# Designing a minibinder against a MarR family regulator

The binder covered a helical surface of a MarR family transcriptional regulator from Chloroflexota, where charged and polar side chains lie among small hydrophobic patches. All structures and effects on binding were computed, and none was measured.

Target sequence: MLSAPLLQRLWDMSDNVLYPEAVTFIRRLINEKGCSPLPTSQVMGLLNIANAANYSELVHFIRHQRERNWPDSKKDIKTFYTELDLWFVTLRNRLVRNEFRLLSKGLSPVAANREVDEIMTTLAHEFIQHLVAENGVLSSQKADEQRSRRR

Starting binder, 65 residues: MKERYRIIRGSWEEVEEALKGESKEALEFIREKSKTLPLFLYQSKEMTIVARVRDGVYRLIVAYH

Predicted structure:
């Protein structure tokens, strides 16, 4: 159970760090990896799993998705999950190094690892929620651009 | 121009106050969907809202297009 002071700090981090990084993440996929915004059903499916799962379970799901035999028409989905896995590894490493000053001191190794994964559960849900929101914006903008070009 | 997005956390009253001057359509949708789903998405021409509701407590991300 995360304390109220810690929850407030996580919400501040979500707003000020994770949202800009989620925007950067999805825009990099489009601009540098040649991806399109993902189908709404795909991103909502991921968010539903994140809401129901702890961090370990979410990571296992993401890695399973990376390893699926996606058809060529869905290679964007494989790219998305590949990059998302790498991003969460990086975020968790930043948390463990206490770059965000979120970790308690004086915990046993088992308790410290449990705290890290409880925080990561919250941060991962927040990050994915931000991704879903930005994917929605980008999907809408692309649809508008395509309608404008038909004439 | 408003911020690129807003995060609204709170009771229905707080959600209603935050959105009443922006979109009655979004408010009606969220009110109806929250009766049956704890997690859902609203999308219009102007915005995308990702909503979570648990025990009467809402968390919305409102992202403007």
């Amino acid at each position: 159970m995360l304390s109220a002071p810690l929850l407030q700090r996580l919400w501040d981090m979500s707003d000020n760090v994770l949202y800009p990084e989620a925007v950067t993440f999805i825009r990099r996929l489009i601009n540098e990896k040649g991806c399109s915004p993902l189908p709404t059903s795909q991103v909502m499916g991921l968010l539903n799993i994140a809401n129901a799962a702890n961090y370990s379970e979410l990571v296992h799901f993401i890695r399973h998705q990376r390893e699926r035999n996606w058809p060529d028409s869905k290679k964007d989905i494989k790219t998305f999950y590949t990059e998302l896995d790498l991003w969460f590894v990086t975020l968790r490493n930043r948390l463990v190094r206490n770059e965000f000053r979120l970790l308690s001191k004086g915990l046993s190794p088992v308790a410290a690892n449990r705290e890290v994964d409880e925080i990561m559960t919250t941060l991962a849900h927040e990050f994915i929620q931000h991704l879903v929101a930005e994917n929605g914006v980008l999907s809408s903008q692309k649809a508008d651009e395509q309608r404008s070009r038909r004439r | 121009m408003k911020e690129r997005y807003r995060i609204i956390r709170g009771s229905w009253e707080e959600v209603e106050e935050a959105l009443k001057g922006e979109s009655k359509e979004a408010l009606e949708f969220i009110r109806e969907k929250s009766k049956t789903l704890p997690l859902f998405l609203y999308q219009s021409k102007e915005m995308t809202i990702v909503a979570r509701v648990r025990d009467g407590v809402y968390r919305l991300i409102v992202a403007y297009h």

The starting binder presented four strands to this surface. Strand 1 lay against target W11, D15 and Y19, and strand 2 reached target M44, L47, N48 and N51. Strands 3 and 4 and the terminal loop followed the target helix running from H125 to S140. Each trial altered the best design so far, called the baseline, and was compared with it.

## Strands 3 and 4 along the target helix

In trial 1, R52H was predicted to boost binding. The arginine on strand 3 had packed against target H125, whereas the histidine only grazed target Q129. Other binder contacts shifted, with Y5 exchanging a hydrogen bond to the backbone of target D15 for one to H130. These contacts did not clearly explain the gain. The variant became the baseline.

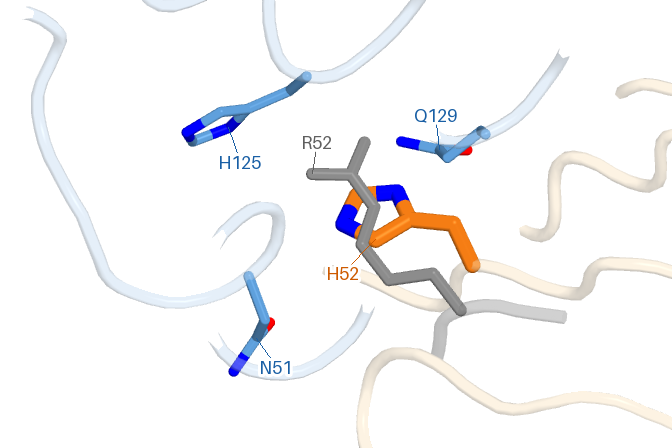
R52H near target N51, H125 and Q129, with the old side chain in gray, the new one in orange and target residues in blue. Each close-up shows one of several predicted models, with close polar atoms joined by dashes; a bond that most other predictions lack is treated as absent in the text.

In trial 2, R59L/H65Q seemed to diminish predicted affinity sharply and was discarded. Binder R59, on strand 4, had formed a salt bridge with target E126 and hydrogen bonds to S14 and Q129, which leucine could not replace. In the loop, glutamine still bonded to target S140 and added D144, but lost the histidine's packing on V137 and S140. Either loss could have contributed.

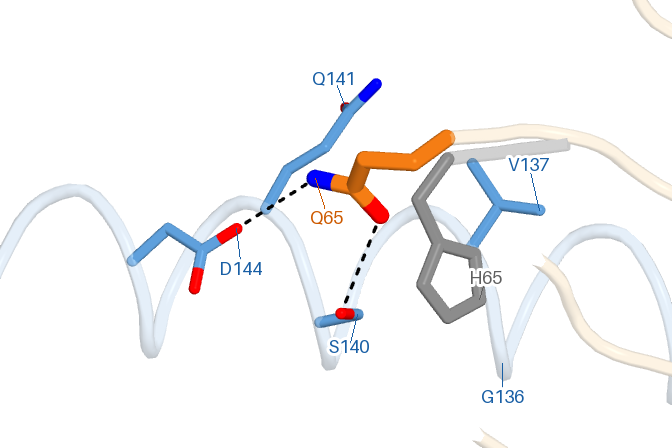
H65Q beside target V137, S140 and D144.

In trial 3, the modelled interaction benefited from V57F/R59K, and both changes entered the baseline. On strand 4, phenylalanine packed against target W11, which valine had not steadily contacted. Lysine gave up the bond to target S14 but kept the salt bridge to E126 and hydrogen bonding to Q129, and packed against both. Aromatic packing and a better-fitting positive charge were both plausible sources of the gain.

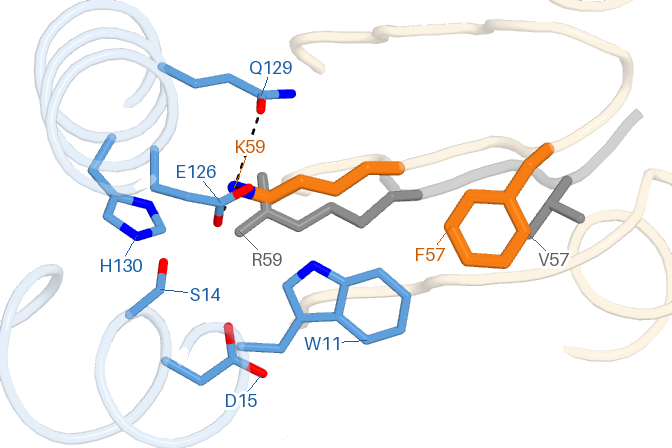
V57F and R59K with target W11, S14, E126 and Q129.

## Packing across the sheet

In trial 4, I7Q/I61M greatly reduced predicted binding and was rejected. Glutamine on strand 1 still packed on target D15, and methionine on strand 4 met the same target residues as isoleucine: Y19, Q129, H130 and A133. However, binder K59 lost its packing on target E126 and Q129, and binder L39 its packing on N51. Replacing rigid, branched side chains with flexible ones may have loosened the fit.

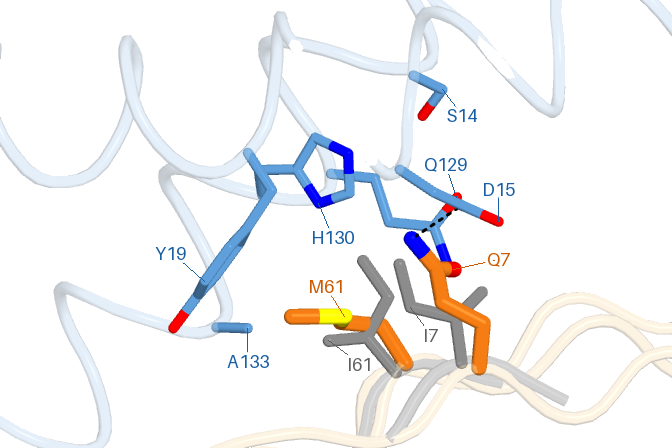
I7Q and I61M with target D15, Y19, Q129, H130 and A133.

In trial 5, F40A/T48F appeared to lower computed affinity steeply, so the baseline stood. Alanine on strand 2 lost the phenylalanine's marginal contact with target M44. On strand 3, the new ring added target A133 to the threonine's contact with G136. Binder Q43 switched its hydrogen bond from the backbone of target G136 to S140, while binder I61 and H65 lost some packing. The ring may have been too bulky for this flat patch, or removing F40 may have unsettled the binder's fold.

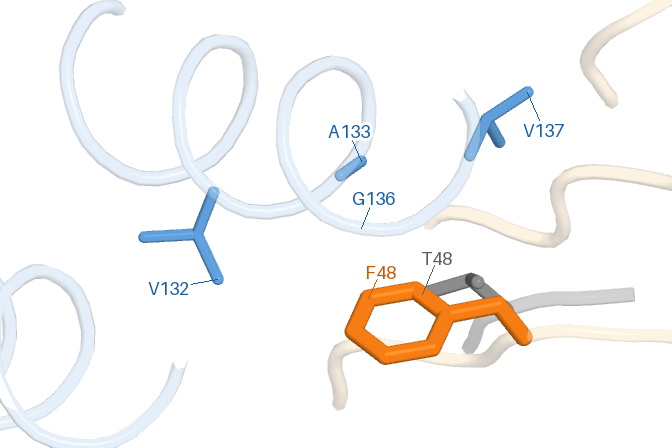
T48F facing target V132, A133, G136 and V137.

In trial 6, the modelled interaction suffered badly with A63K/H65N, which was dropped. Where alanine on strand 4 had made only glancing contacts, lysine bonded to target Y19, formed a salt bridge with E134 and packed on A133 and V137. Binder I61, however, lost contact with target Y19. Asparagine kept the hydrogen bond to target S140 but none of the histidine's packing. Crowding at position 63 or the missing ring at 65 may have outweighed the new bonds.

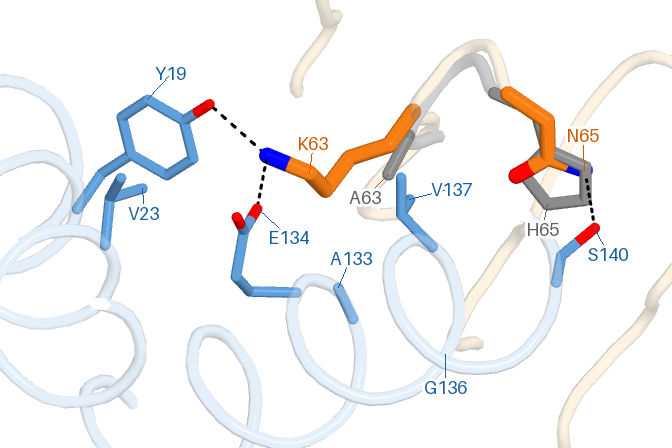
A63K and H65N with target Y19, A133, E134, V137 and S140.

In trial 7, F57I/K59Y was predicted to weaken binding considerably and was not kept. Isoleucine lost the phenylalanine's contact with target W11. Tyrosine packed on target E126 and Q129 and hydrogen-bonded to E126, but could not reproduce the lysine's salt bridge. Binder V50 also lost its contacts with target Q129, suggesting that the ring disturbed the neighboring strand.

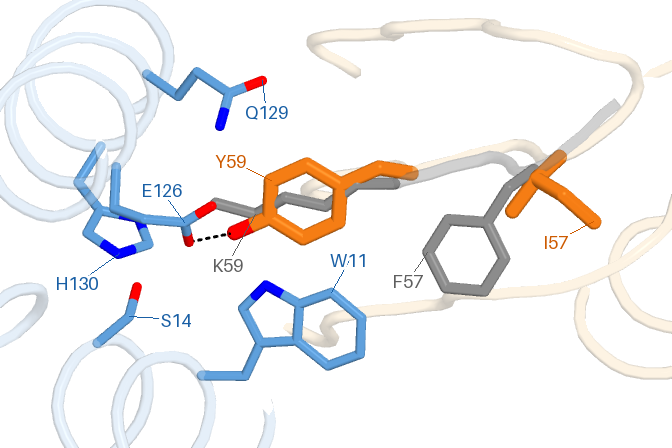
F57I and K59Y near target W11, E126 and Q129.

## The interface rim and helix 1

In trial 8, R54E seemed to leave predicted affinity essentially intact, and the baseline was retained. The arginine on strand 3 had only brushed target N51, and glutamate made no lasting contact. Although some packing shifted elsewhere, tolerance of a charge reversal suggested that this position contributed little.

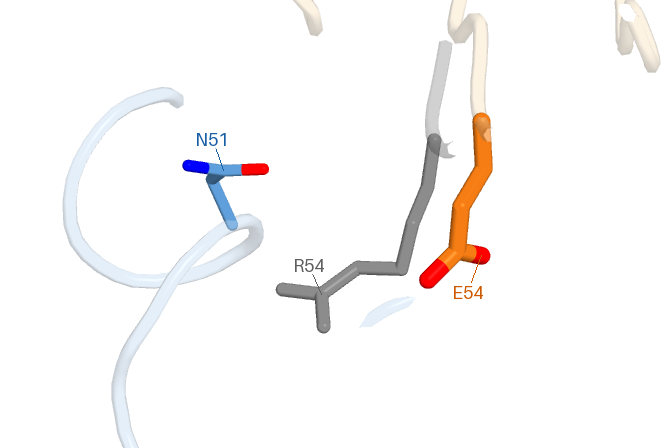
R54E near target N51.

In trial 9, the modelled interaction was largely unaffected by E14D, which was not adopted. Neither side chain at this position in binder helix 1 steadily touched the target, and the change preserved the negative charge.

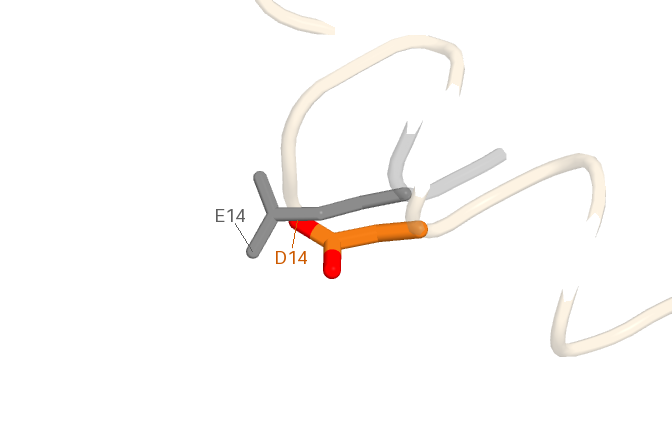
E14D, with no target residue close enough to be drawn.

In trial 10, I7V/R54Q left predicted binding about as it was, and the baseline stayed. Valine packed on target D15 as isoleucine had, so a smaller branched side chain apparently sufficed. Glutamine at binder position 54 lost the faint contact with target N51, again with little apparent cost.

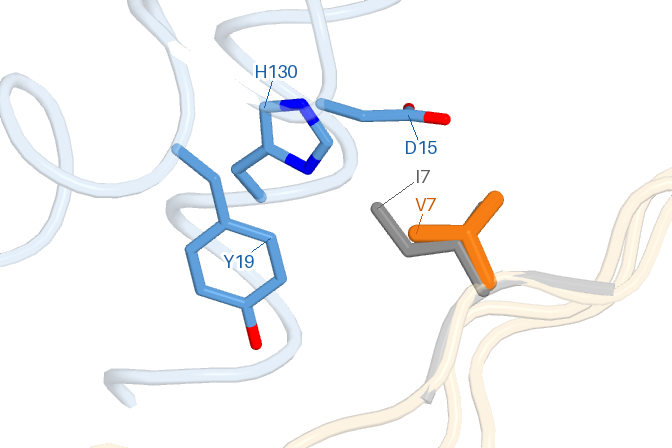
I7V beside target D15, Y19 and H130.

## Strand 4 and its neighbors

In trial 11, Q43L/I61Y appeared to cut computed affinity severely and was rejected. Leucine on strand 2 could not make the glutamine's hydrogen bond to the backbone of target G136. Tyrosine lost the isoleucine's packing on target Y19 and A133 and bonded to E126 and Q129 instead. Binder K59 lost its hydrogen bond to target Q129, so the tyrosine may have competed with it for partners.

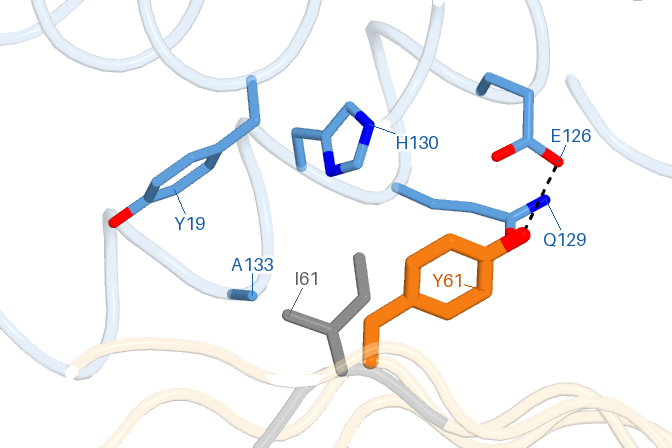
I61Y among target Y19, E126, Q129, H130 and A133.

In trial 12, the modelled interaction suffered with F57I/K59L, and the pair was discarded. Contact with target W11 disappeared again, and leucine retained only packing on target Q129, without the salt bridge or hydrogen bonds. The decline was smaller than in trial 7, which differed only at position 59. Leucine therefore seemed less disruptive there than tyrosine, despite its lack of polar contacts.

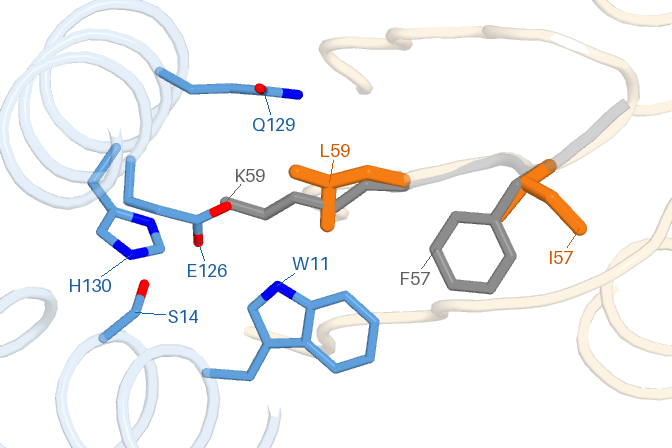
F57I and K59L near target W11, E126 and Q129.

In trial 13, R9P/I61Y reduced predicted binding heavily and was set aside. The variant could not be placed reliably on the target, so its contacts were unknown. Binder R9 had packed on target W11 and formed salt bridges with D15 and E126. Proline lacks that charge and tends to disrupt strands, while the tyrosine replaced a well-packed isoleucine, as in trial 11. Either could have been responsible.

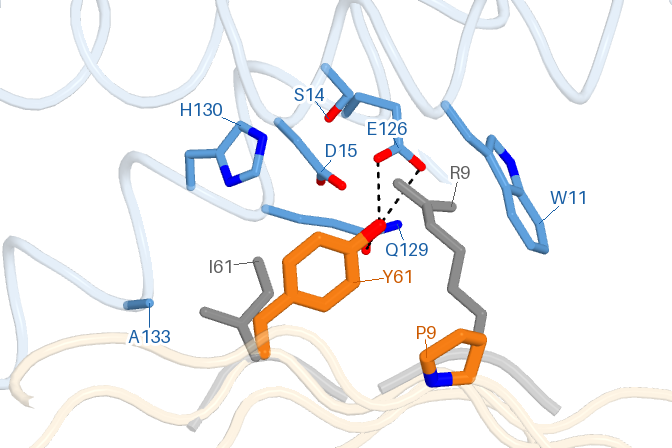
R9P and I61Y in an uncertain pose near target W11, D15, E126 and Q129.

## Strand 2 and the adjoining polar surface

In trial 14, E14D/L39Q seemed to enhance predicted affinity, and both changes joined the baseline. Leucine on strand 2 had packed on target L47, N48 and N51. Glutamine kept the packing on L47 and N51 and added hydrogen bonds to target N48, H125 and the backbone of L47. Binder D14 made no steady contact, and E14D alone had been neutral in trial 9, so the gain probably came from L39Q. An amide apparently suited these polar neighbors better than a hydrocarbon.

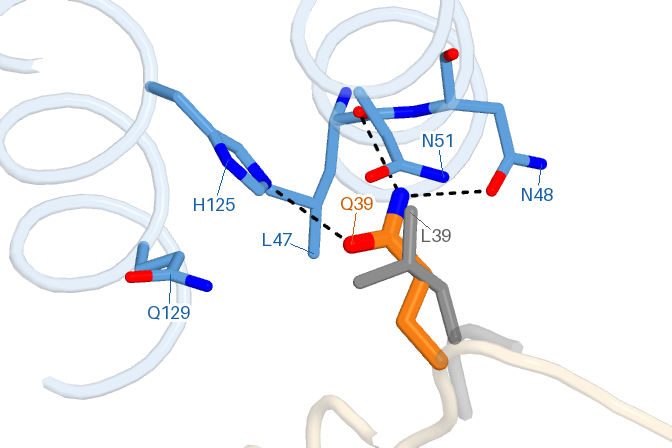
L39Q with target L47, N48, N51 and H125.

In trial 15, the modelled interaction was weakened by K59R, so lysine stayed. Arginine made the same kinds of contact with target E126 and Q129, including the salt bridge, and the contacts therefore did not explain the loss. This single change did show a preference for lysine in this baseline, perhaps because its smaller charged group fitted more easily.

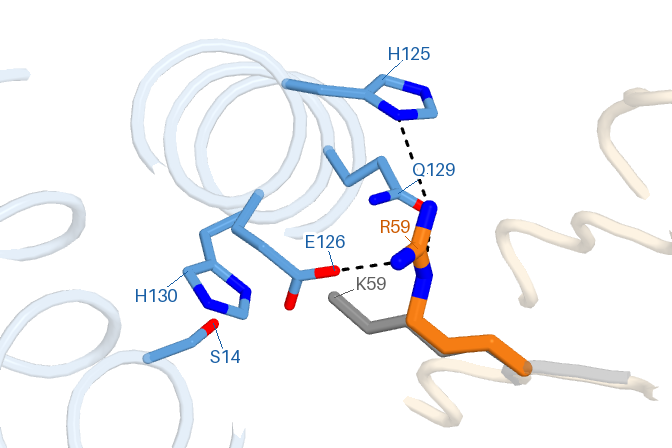
K59R beside target E126 and Q129.

In trial 16, H52R/K59F lowered predicted binding and was not kept. In this baseline, binder H52 bonded to target N51 and packed on H125. Arginine kept that bond and gained a salt bridge to target E126, but lost the packing. Phenylalanine packed on target E126 and Q129 without the lysine's charge. Binder Q39 also lost its bonds to target L47 and H125, though it gained one to N51. Moving the salt bridge to position 52 apparently did not compensate for the losses.

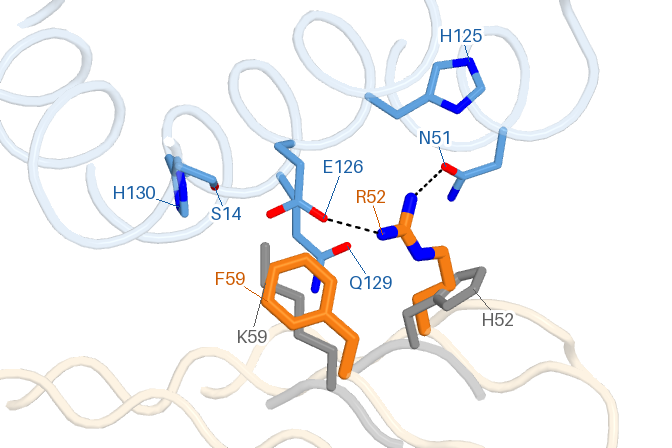
H52R and K59F with target N51, H125, E126 and Q129.

## The far end of the target helix

In trial 17, Q43H/A63I seemed to diminish computed affinity markedly and was rejected. Histidine, like leucine earlier, lost the hydrogen bond to the backbone of target G136. Isoleucine packed more fully on target A133 and V137 than alanine had, but binder T48 lost contact with target G136 and binder R4 lost a salt bridge to target E134. Extra bulk at position 63 may have held the sheet away from the helix, although the two changes were not separated.

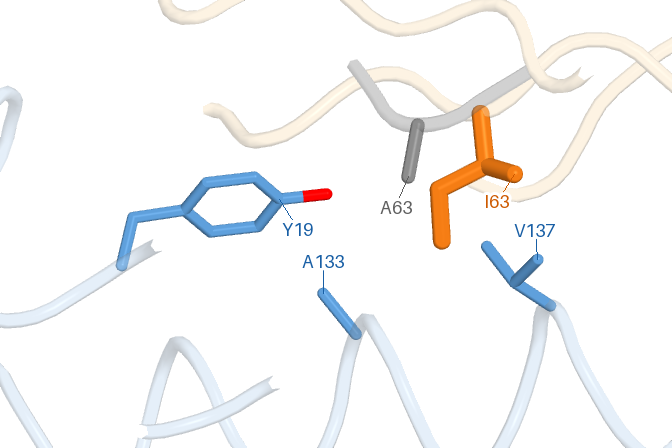
A63I facing target Y19, A133 and V137.

## The resulting interface

The best design came from trial 14 and carried E14D/L39Q/R52H/V57F/R59K. It was predicted to bind far better than the starting design, with a confidently modelled interface.

Final binder: MKERYRIIRGSWEDVEEALKGESKEALEFIREKSKTLPQFLYQSKEMTIVAHVRDGFYKLIVAYH

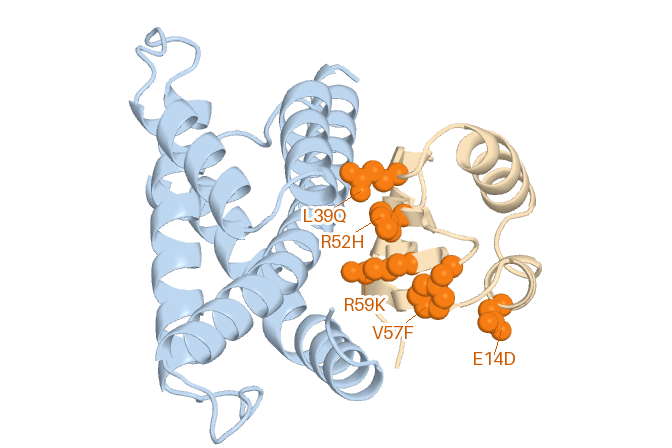
The final complex, with the target in pale blue, the binder in pale orange and side chains that differ from the start as orange spheres.

The predictions favored a binder that met the target's polar groups with well-fitted side chains. The clearest preferences were lysine at binder position 59 against target E126 and Q129, glutamine at 39 among target L47, N48, N51 and H125, and histidine over arginine at 52.

Evidence from paired changes was less direct. It favored an aromatic ring at binder position 57 on target W11, isoleucine at 61 against Y19, H130 and A133, and arginine at 9 between D15 and E126. Toward the end of the helix, it favored glutamine at 43 for the backbone of target G136 and histidine at 65 against V137 and S140. Binder position 7 accepted isoleucine or valine, while 14 and 54 tolerated the changes tried.

The predictions argued against uncharged residues at binder position 59, proline at 9, tyrosine at 61, and bulky side chains at 48 and 63, where the sheet lay close to target A133 and G136. New contacts at those last three positions came with the loss of existing ones and with weaker predicted binding.